Biochemist: What is the target, and where does the antibody sit on it?

Structural biologist: It is a peptidoglycan binding-like domain-containing protein from Rhizobiaceae, possibly just one domain of it. The site spans helices and loops, mixing arginines and lysines with small and nonpolar residues. Every structure and binding outcome here is predicted, and none is measured.

Biochemist: I have these sequences, numbered sequentially along each chain rather than by an antibody scheme.

Target: MDSSTYRERAGVLDGPDTRTAYLQRLLTRGRYAIGPIDGIVGKKTRAGIRAFQLASSLDQTGEFDAPTVARLRSIFEAKAAA

Starting Fv: VH: EVQLQQSGPELVKPGASVKISCKASGYTFTDYDINWMKQSPEKSLEWIGEIWPDDGEITDNQKFKAKATLTVDKSSSTAYMQLKSLTSEDSAVYYCARNAGEYWGQGTSVTVSS VL: DIVLTQSPASLAVSLGQRATISCRASESLPPGQLGTTQWYQQKPGQPPKVLIYALSYRESGVPARFSGSGSGTDFSLNIHPVEEDDIAMYFCQQLTLETVTFGGGTKLEIK

Predicted complex (target, then binder):
């Protein structure tokens, strides 16, 4: 997918997996240690996802699954929309 | 090779102000927040506040609201903390850190002596 | 405000033995509140270095003899077996969206 299609979203990072990078940025705003914002769900990002899921009473899948993404967006997009 | 390089030690008199710099390199400065911490001579750590370089949003510890002012200069990838109306209680080592502490600056010693 | 009570303030342990450092938060995080607990090691003349992030995950390069655990208000750092390189100050830290709080610190010594 061409990342240029998502380039116009405010605060969204461009890259090979811009959706994952955007979600990593939301976790970072939540003070979760996720490592680099690189669009890759590595070990540290997965740990941060699980920590967020635990705090949110979600299944601790370690993945940006639909309930996790919805929770992240509801908390941080209402705050950081610019 | 993320680095946070802080300005050097300060020896100042009571009532003075000091401005500590924290120059970031090796990463995109606006993607991560900068937190500031105070470590007293007795080793206790206190959080002063955070600043997001992208929009300048600050969250601070109310204890330090009147003492510390946080700013950033995006063009030089540098964060600043100004401490004002210094007393001996402000003598400490001050740290900047990326996010909650994954990378720390080397620390800036501030000594307030009469 | 959340207060982190860290104990003991000082701990002397024989080489090869277990060191346990405790950290207690004055209140649990509310349901849905974003937050996490981390552990730091600080050697003289150096800034703190993260050992454990997100409660129990070891930072890159941290030996397996360090482990973190806990739930609710009670957290611990275990070091087993203790080695001479472990002589340092140790701090727990709790992060929320609005605050960063540190425990009072624990000095680990070899007896």

What happens with heavy-chain p.Asp31Trp/p.Asn99His?

Structural biologist: Predicted binding is greatly improved, and this variant becomes the running best. In CDR-H1, Asp31 forms a salt bridge with target Arg25, whereas Trp31 lies against target Asp14, Gly15, Pro16 and Ile37. In CDR-H3, Asn99 only grazes target Thr28, while His99 packs against Thr28 and Arg31 and hydrogen-bonds to the backbone of target Tyr32. Nearby contacts shift too, with light-chain Leu34 leaving target Phe52 and Phe76. The larger rings plausibly cover more surface, but neither mutation can be credited separately.

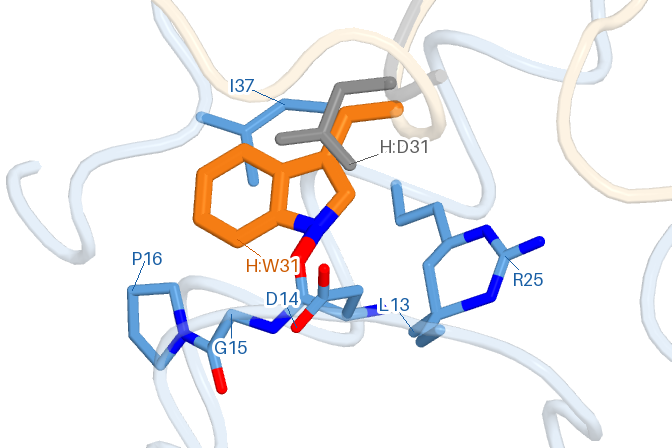
Heavy-chain p.Asp31Trp near target Asp14, Pro16, Arg25 and Ile37, with the old side chain gray, the new one orange and target residues blue. Each close-up shows one of several predicted models, with close polar atoms joined by dashes; the text follows the consensus of the predictions, so the two can differ.

Biochemist: How does heavy-chain p.Tyr32Lys compare with that?

Structural biologist: The calculation strongly disfavors it. Heavy-chain Tyr32, in CDR-H1, packs against target Ile37 and hydrogen-bonds to its backbone. With lysine, no reliable binding pose emerges, so I can only infer that a flexible, charged chain is a poor substitute for the ring and its hydroxyl.

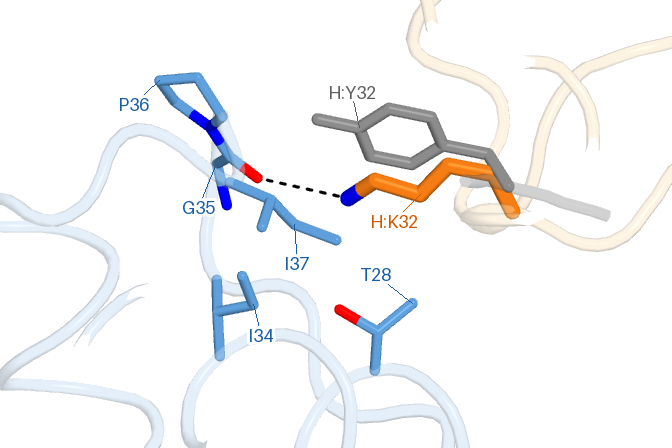
Heavy-chain p.Tyr32Lys with target Thr28, Pro36 and Ile37.

Biochemist: And heavy-chain p.Tyr32Ile/p.Glu102Trp?

Structural biologist: Predicted binding is sharply reduced. The tyrosine's contacts with target Ile37 are given up, along with CDR-H3 Glu102, which only brushes target Lys44. The complex cannot be placed with confidence, and either mutation could be responsible.

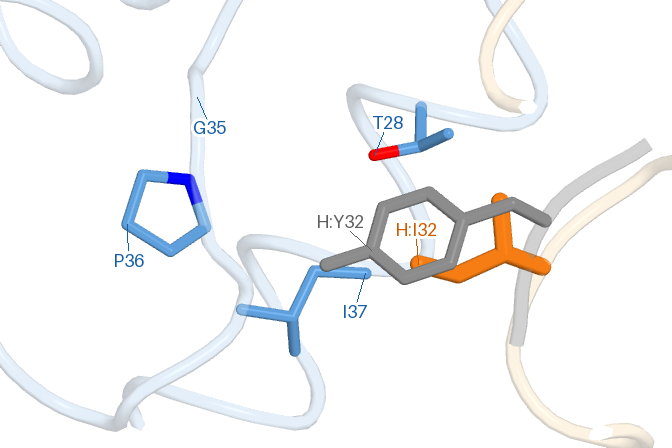
Heavy-chain p.Tyr32Ile with target Thr28, Pro36 and Ile37.

Biochemist: What about heavy-chain p.Tyr32Met/light-chain p.Glu59Thr?

Structural biologist: This pair is heavily disfavored by the calculation. Methionine lacks the tyrosine's ring and hydroxyl, and threonine lacks the charge that lets CDR-L2 Glu59 pair with target Lys44. Again the pose is too uncertain to read, and the two effects cannot be separated.

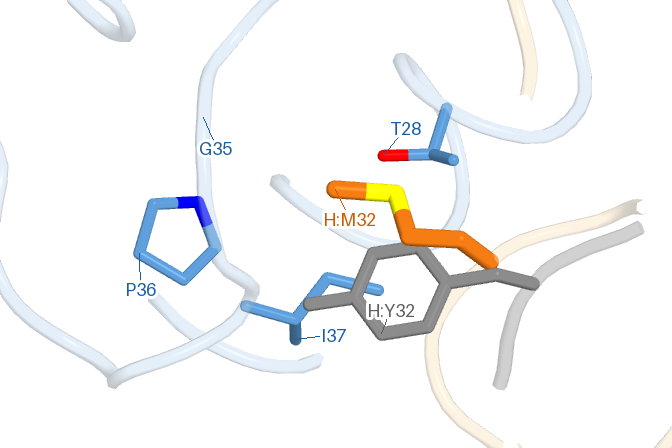
Heavy-chain p.Tyr32Met with target Thr28, Pro36 and Ile37.

Biochemist: What does heavy-chain p.Glu50Trp do?

Structural biologist: Predicted binding is improved, so it joins the running best. Glu50 in CDR-H2 both packs against target Arg31 and forms a salt bridge with it. Trp50 keeps the packing, while heavy-chain Asp33 takes over the salt bridge. Heavy-chain His99 gains a hydrogen bond to that arginine, and light-chain Thr96 loses its backbone one. An indole makes a good surface for arginine to lie on, so the gain may come from adding it while a neighbor pairs the charge.

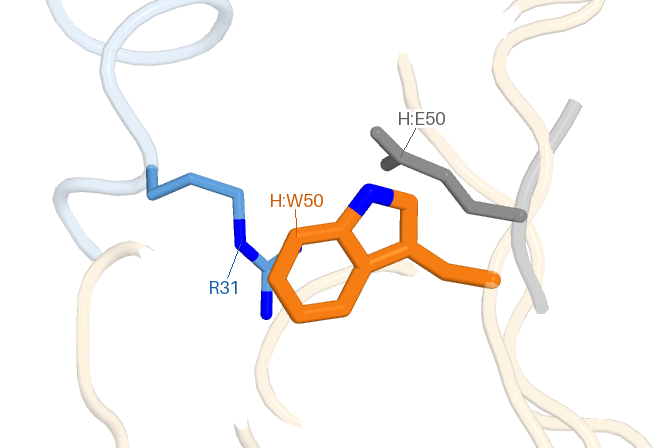
Heavy-chain p.Glu50Trp with target Arg31.

Biochemist: On that background, how does light-chain p.Tyr53Asp fare?

Structural biologist: Predicted binding is essentially unchanged, and the mutation is not kept. This framework tyrosine rests against target Lys44. Aspartate stays in contact and adds a salt bridge, but the hydrogen bond from heavy-chain His99 to target Arg31 disappears. Those changes may cancel, or an exposed ion pair may simply be worth little in water.

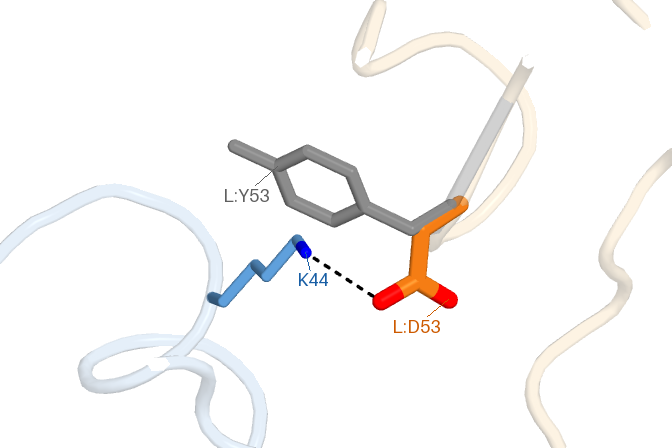
Light-chain p.Tyr53Asp with target Lys44, the old binder laid onto the new pose.

Biochemist: And light-chain p.Thr96Asn?

Structural biologist: The calculation has no real preference, so threonine stays. Both residues, in CDR-L3, make only glancing contact with target Arg31, which probably explains the tolerance. Light-chain Tyr57 picks up contact with target Ala47, to no evident benefit.

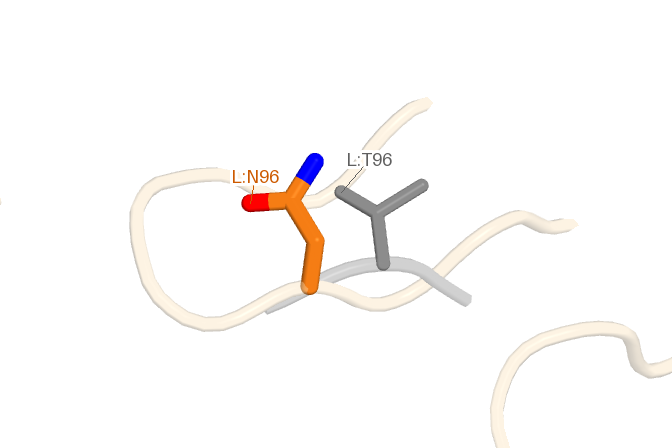
Light-chain p.Thr96Asn, with no target residue close enough to be drawn.

Biochemist: What comes of heavy-chain p.Asp54Asn/light-chain p.Leu34Phe?

Structural biologist: There is a large reduction in predicted binding, and the antibody adopts a different pose. CDR-H2 Asp54 forms a salt bridge with target Arg29, whereas Asn54 ends up loosely beside target Ala10, Val12 and Leu13. In CDR-L1, Leu34 skims target Ala51, while Phe34 packs against target Phe76. The lost charge or the added bulk could each upset the original arrangement.

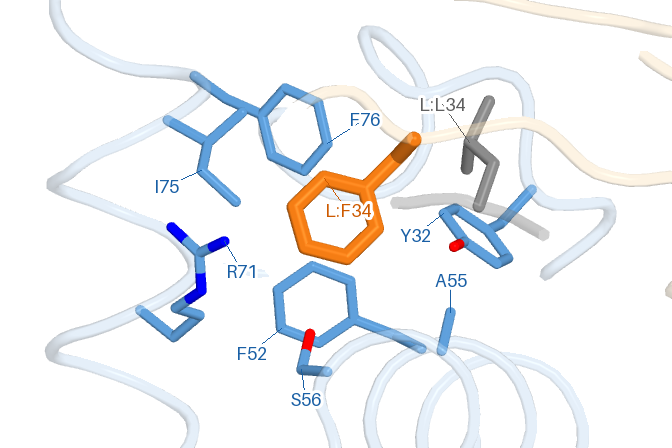
Light-chain p.Leu34Phe with target Phe52, Ile75 and Phe76, the old binder laid onto the new pose.

Biochemist: How about heavy-chain p.Asp55Asn?

Structural biologist: It leaves predicted binding about where it is and is not carried forward. Asp55 in CDR-H2 pairs with target Arg29, while Asn55 loses that salt bridge and rests against target Ala82. Heavy-chain Asp54 and Glu57 also serve Arg29, so this charge may be redundant.

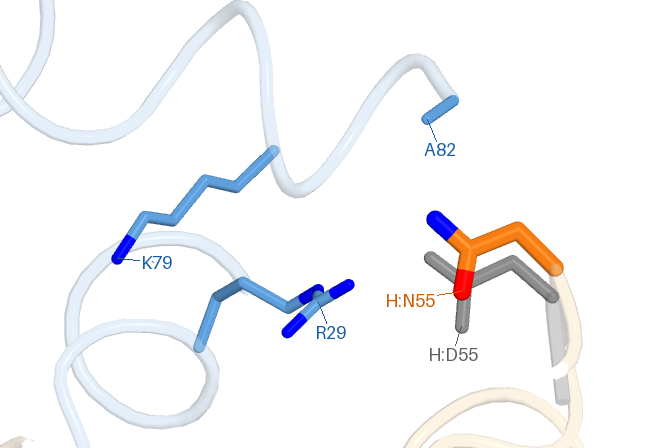
Heavy-chain p.Asp55Asn with target Arg29, Lys79 and Ala82.

Biochemist: What is the result for light-chain p.Leu95Tyr?

Structural biologist: It is neither favored nor disfavored by the calculation, so the running best stands. Leu95 in CDR-L3 hardly reaches target Arg31, and tyrosine packs against it. Heavy-chain Trp31 and light-chain Tyr57 add contacts with target Val12 and Ala47, respectively, while heavy-chain His99 loses its hydrogen bond to Arg31. The extra packing brings no net gain.

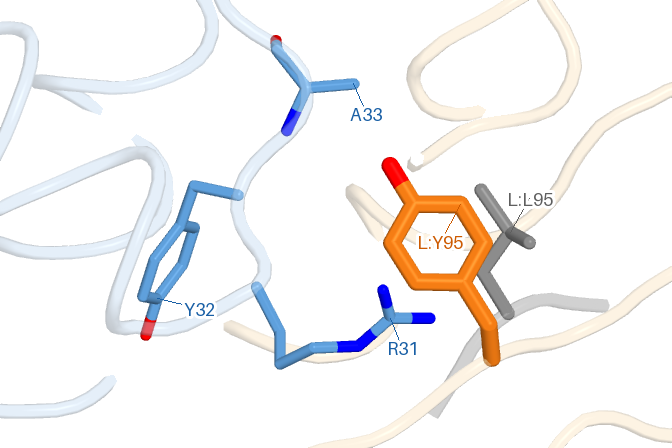
Light-chain p.Leu95Tyr with target Arg31, Tyr32 and Ala33.

Biochemist: And light-chain p.Leu95Asp?

Structural biologist: The calculation favors it, making it the new running best. Aspartate turns leucine's marginal contact into a salt bridge with target Arg31. Heavy-chain His99 loses its hydrogen bond to Arg31 here too, so the contrast with tyrosine suggests that charge is what counts. With tryptophans already alongside, the arginine may gain more from a carboxylate than from another ring.

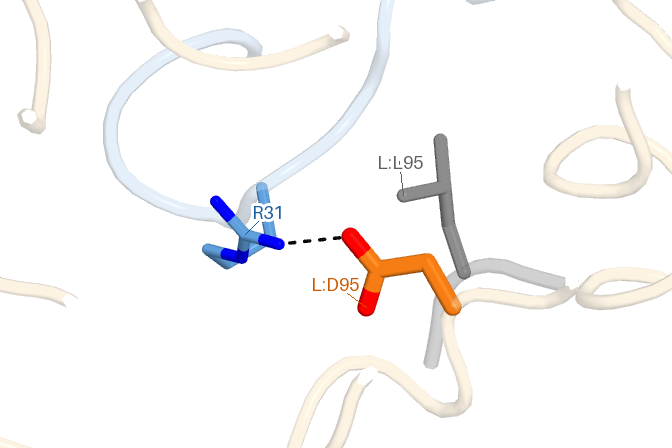
Light-chain p.Leu95Asp with target Arg31.

Biochemist: With that in place, what does heavy-chain p.Tyr32Asp/light-chain p.Leu97Glu give?

Structural biologist: Much reduced predicted binding. Heavy-chain Tyr32 packs against target Thr28 and Ile37 and hydrogen-bonds to the Ile37 backbone, but the short aspartate only grazes Thr28. In CDR-L3, Glu97 trades leucine's packing on target Arg31 and Tyr32 for a salt bridge with target Lys79. Heavy-chain Glu102 also pairs with target Lys44. The new ion pairs apparently cannot replace what is lost, though each mutation's share is unknown.

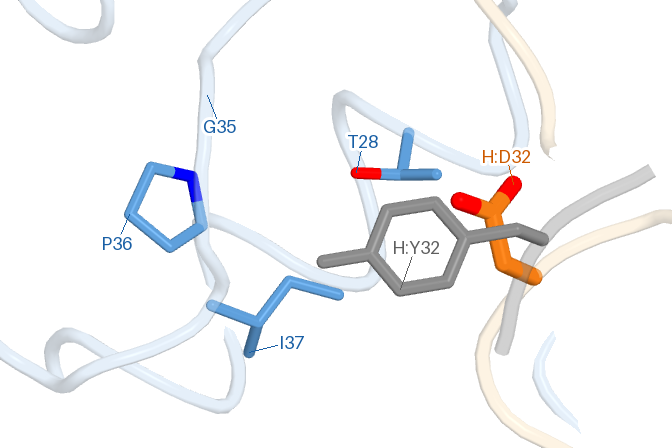
Heavy-chain p.Tyr32Asp with target Thr28, Pro36 and Ile37.

Biochemist: What about heavy-chain p.Tyr32Leu?

Structural biologist: Leucine is strongly disfavored by the calculation. It still packs against target Thr28, but both the packing and the hydrogen bond at Ile37 vanish, and light-chain Leu97 loses contact with target Tyr32. Being nonpolar seems insufficient here. Tyrosine's reach, flat ring and hydroxyl could explain why every variant that replaces it suffers.

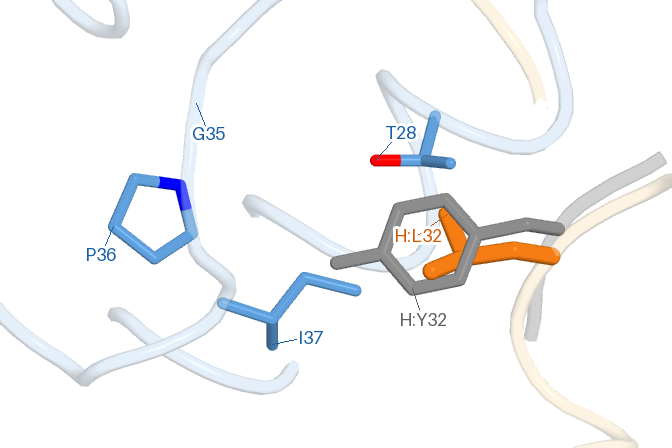
Heavy-chain p.Tyr32Leu with target Thr28, Pro36 and Ile37.

Biochemist: How does light-chain p.Gly35Tyr do?

Structural biologist: Predicted binding is effectively unchanged, and glycine stays. Gly35 in CDR-L1 has no consistent contact with the target. Tyrosine reaches target Ala51 and Leu54, but light-chain Leu97 comes away from target Tyr32, so one patch of packing may just replace another.

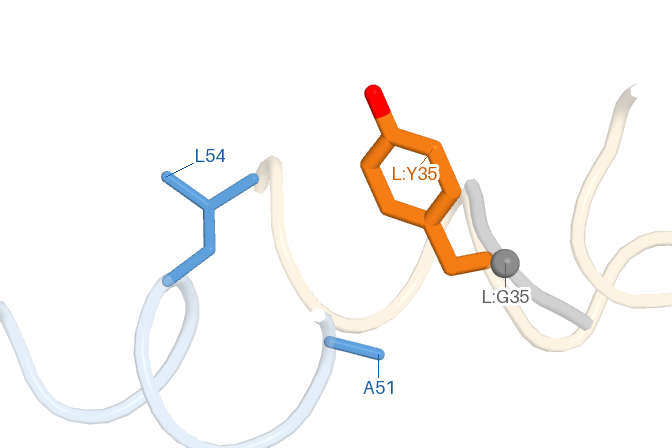
Light-chain p.Gly35Tyr with target Ala51 and Leu54.

Biochemist: And light-chain p.Val100Ser?

Structural biologist: Predicted binding is reduced, so valine is retained. Val100 in CDR-L3 only brushes target Arg31, and serine makes no lasting contact. So small a change in contacts does not explain the result, although valine might help support the loop.

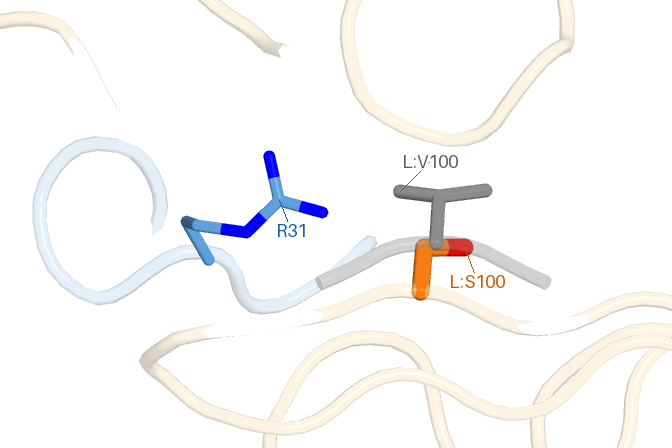
Light-chain p.Val100Ser with target Arg31.

Biochemist: Which design comes out best overall?

Structural biologist: The one carrying heavy-chain p.Asp31Trp/p.Glu50Trp/p.Asn99His and light-chain p.Leu95Asp. Its predicted binding is greatly improved over the start, though the modelled interface is only moderately confident.

Final Fv: VH: EVQLQQSGPELVKPGASVKISCKASGYTFTWYDINWMKQSPEKSLEWIGWIWPDDGEITDNQKFKAKATLTVDKSSSTAYMQLKSLTSEDSAVYYCARHAGEYWGQGTSVTVSS VL: DIVLTQSPASLAVSLGQRATISCRASESLPPGQLGTTQWYQQKPGQPPKVLIYALSYRESGVPARFSGSGSGTDFSLNIHPVEEDDIAMYFCQQDTLETVTFGGGTKLEIK

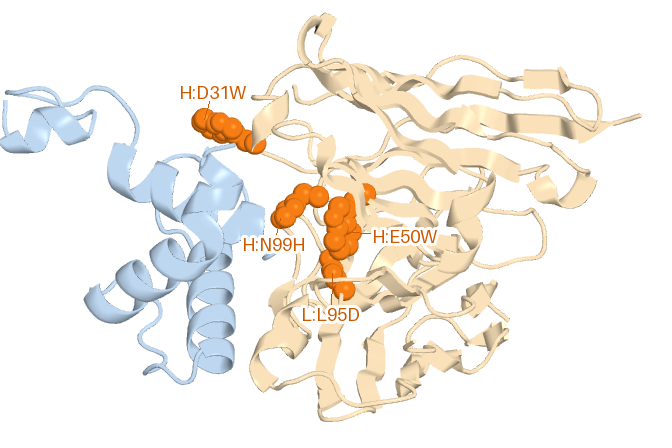
The whole final complex, with the target pale blue, the binder pale orange and side chains that differ from the start as orange spheres.

Biochemist: So what does this target want from a binder?

Structural biologist: The predictions favor surrounding target Arg31 with both rings and acids: heavy-chain Trp50, Trp52 and His99 for packing, and heavy-chain Asp33 and light-chain Asp95 for charge. They favor keeping heavy-chain Tyr32 against target Thr28 and Ile37, with its hydrogen bond to the Ile37 backbone. Heavy-chain Trp31 finally lies against target Arg25 and Ile37, though its benefit is seen only together with His99.

Target Arg29 is met by acidic heavy-chain Asp54, Asp55 and Glu57, of which Asp55 can lose its charge at no clear predicted cost. On the light chain, nonpolar Leu97 covers target Arg31 and Tyr32, while Tyr53 and Glu59 meet target Lys44.

The predictions argue against replacing heavy-chain Tyr32 with aliphatic or charged side chains, or light-chain Val100 with serine. Mutations at heavy-chain Asp54 and Glu102, and at light-chain Leu34, Glu59 and Leu97, call for caution, though each is disfavored only as part of a pair. Extra contact alone is not enough: a salt bridge from light-chain position 53, or a ring at light-chain 35 or 95, brings no predicted gain.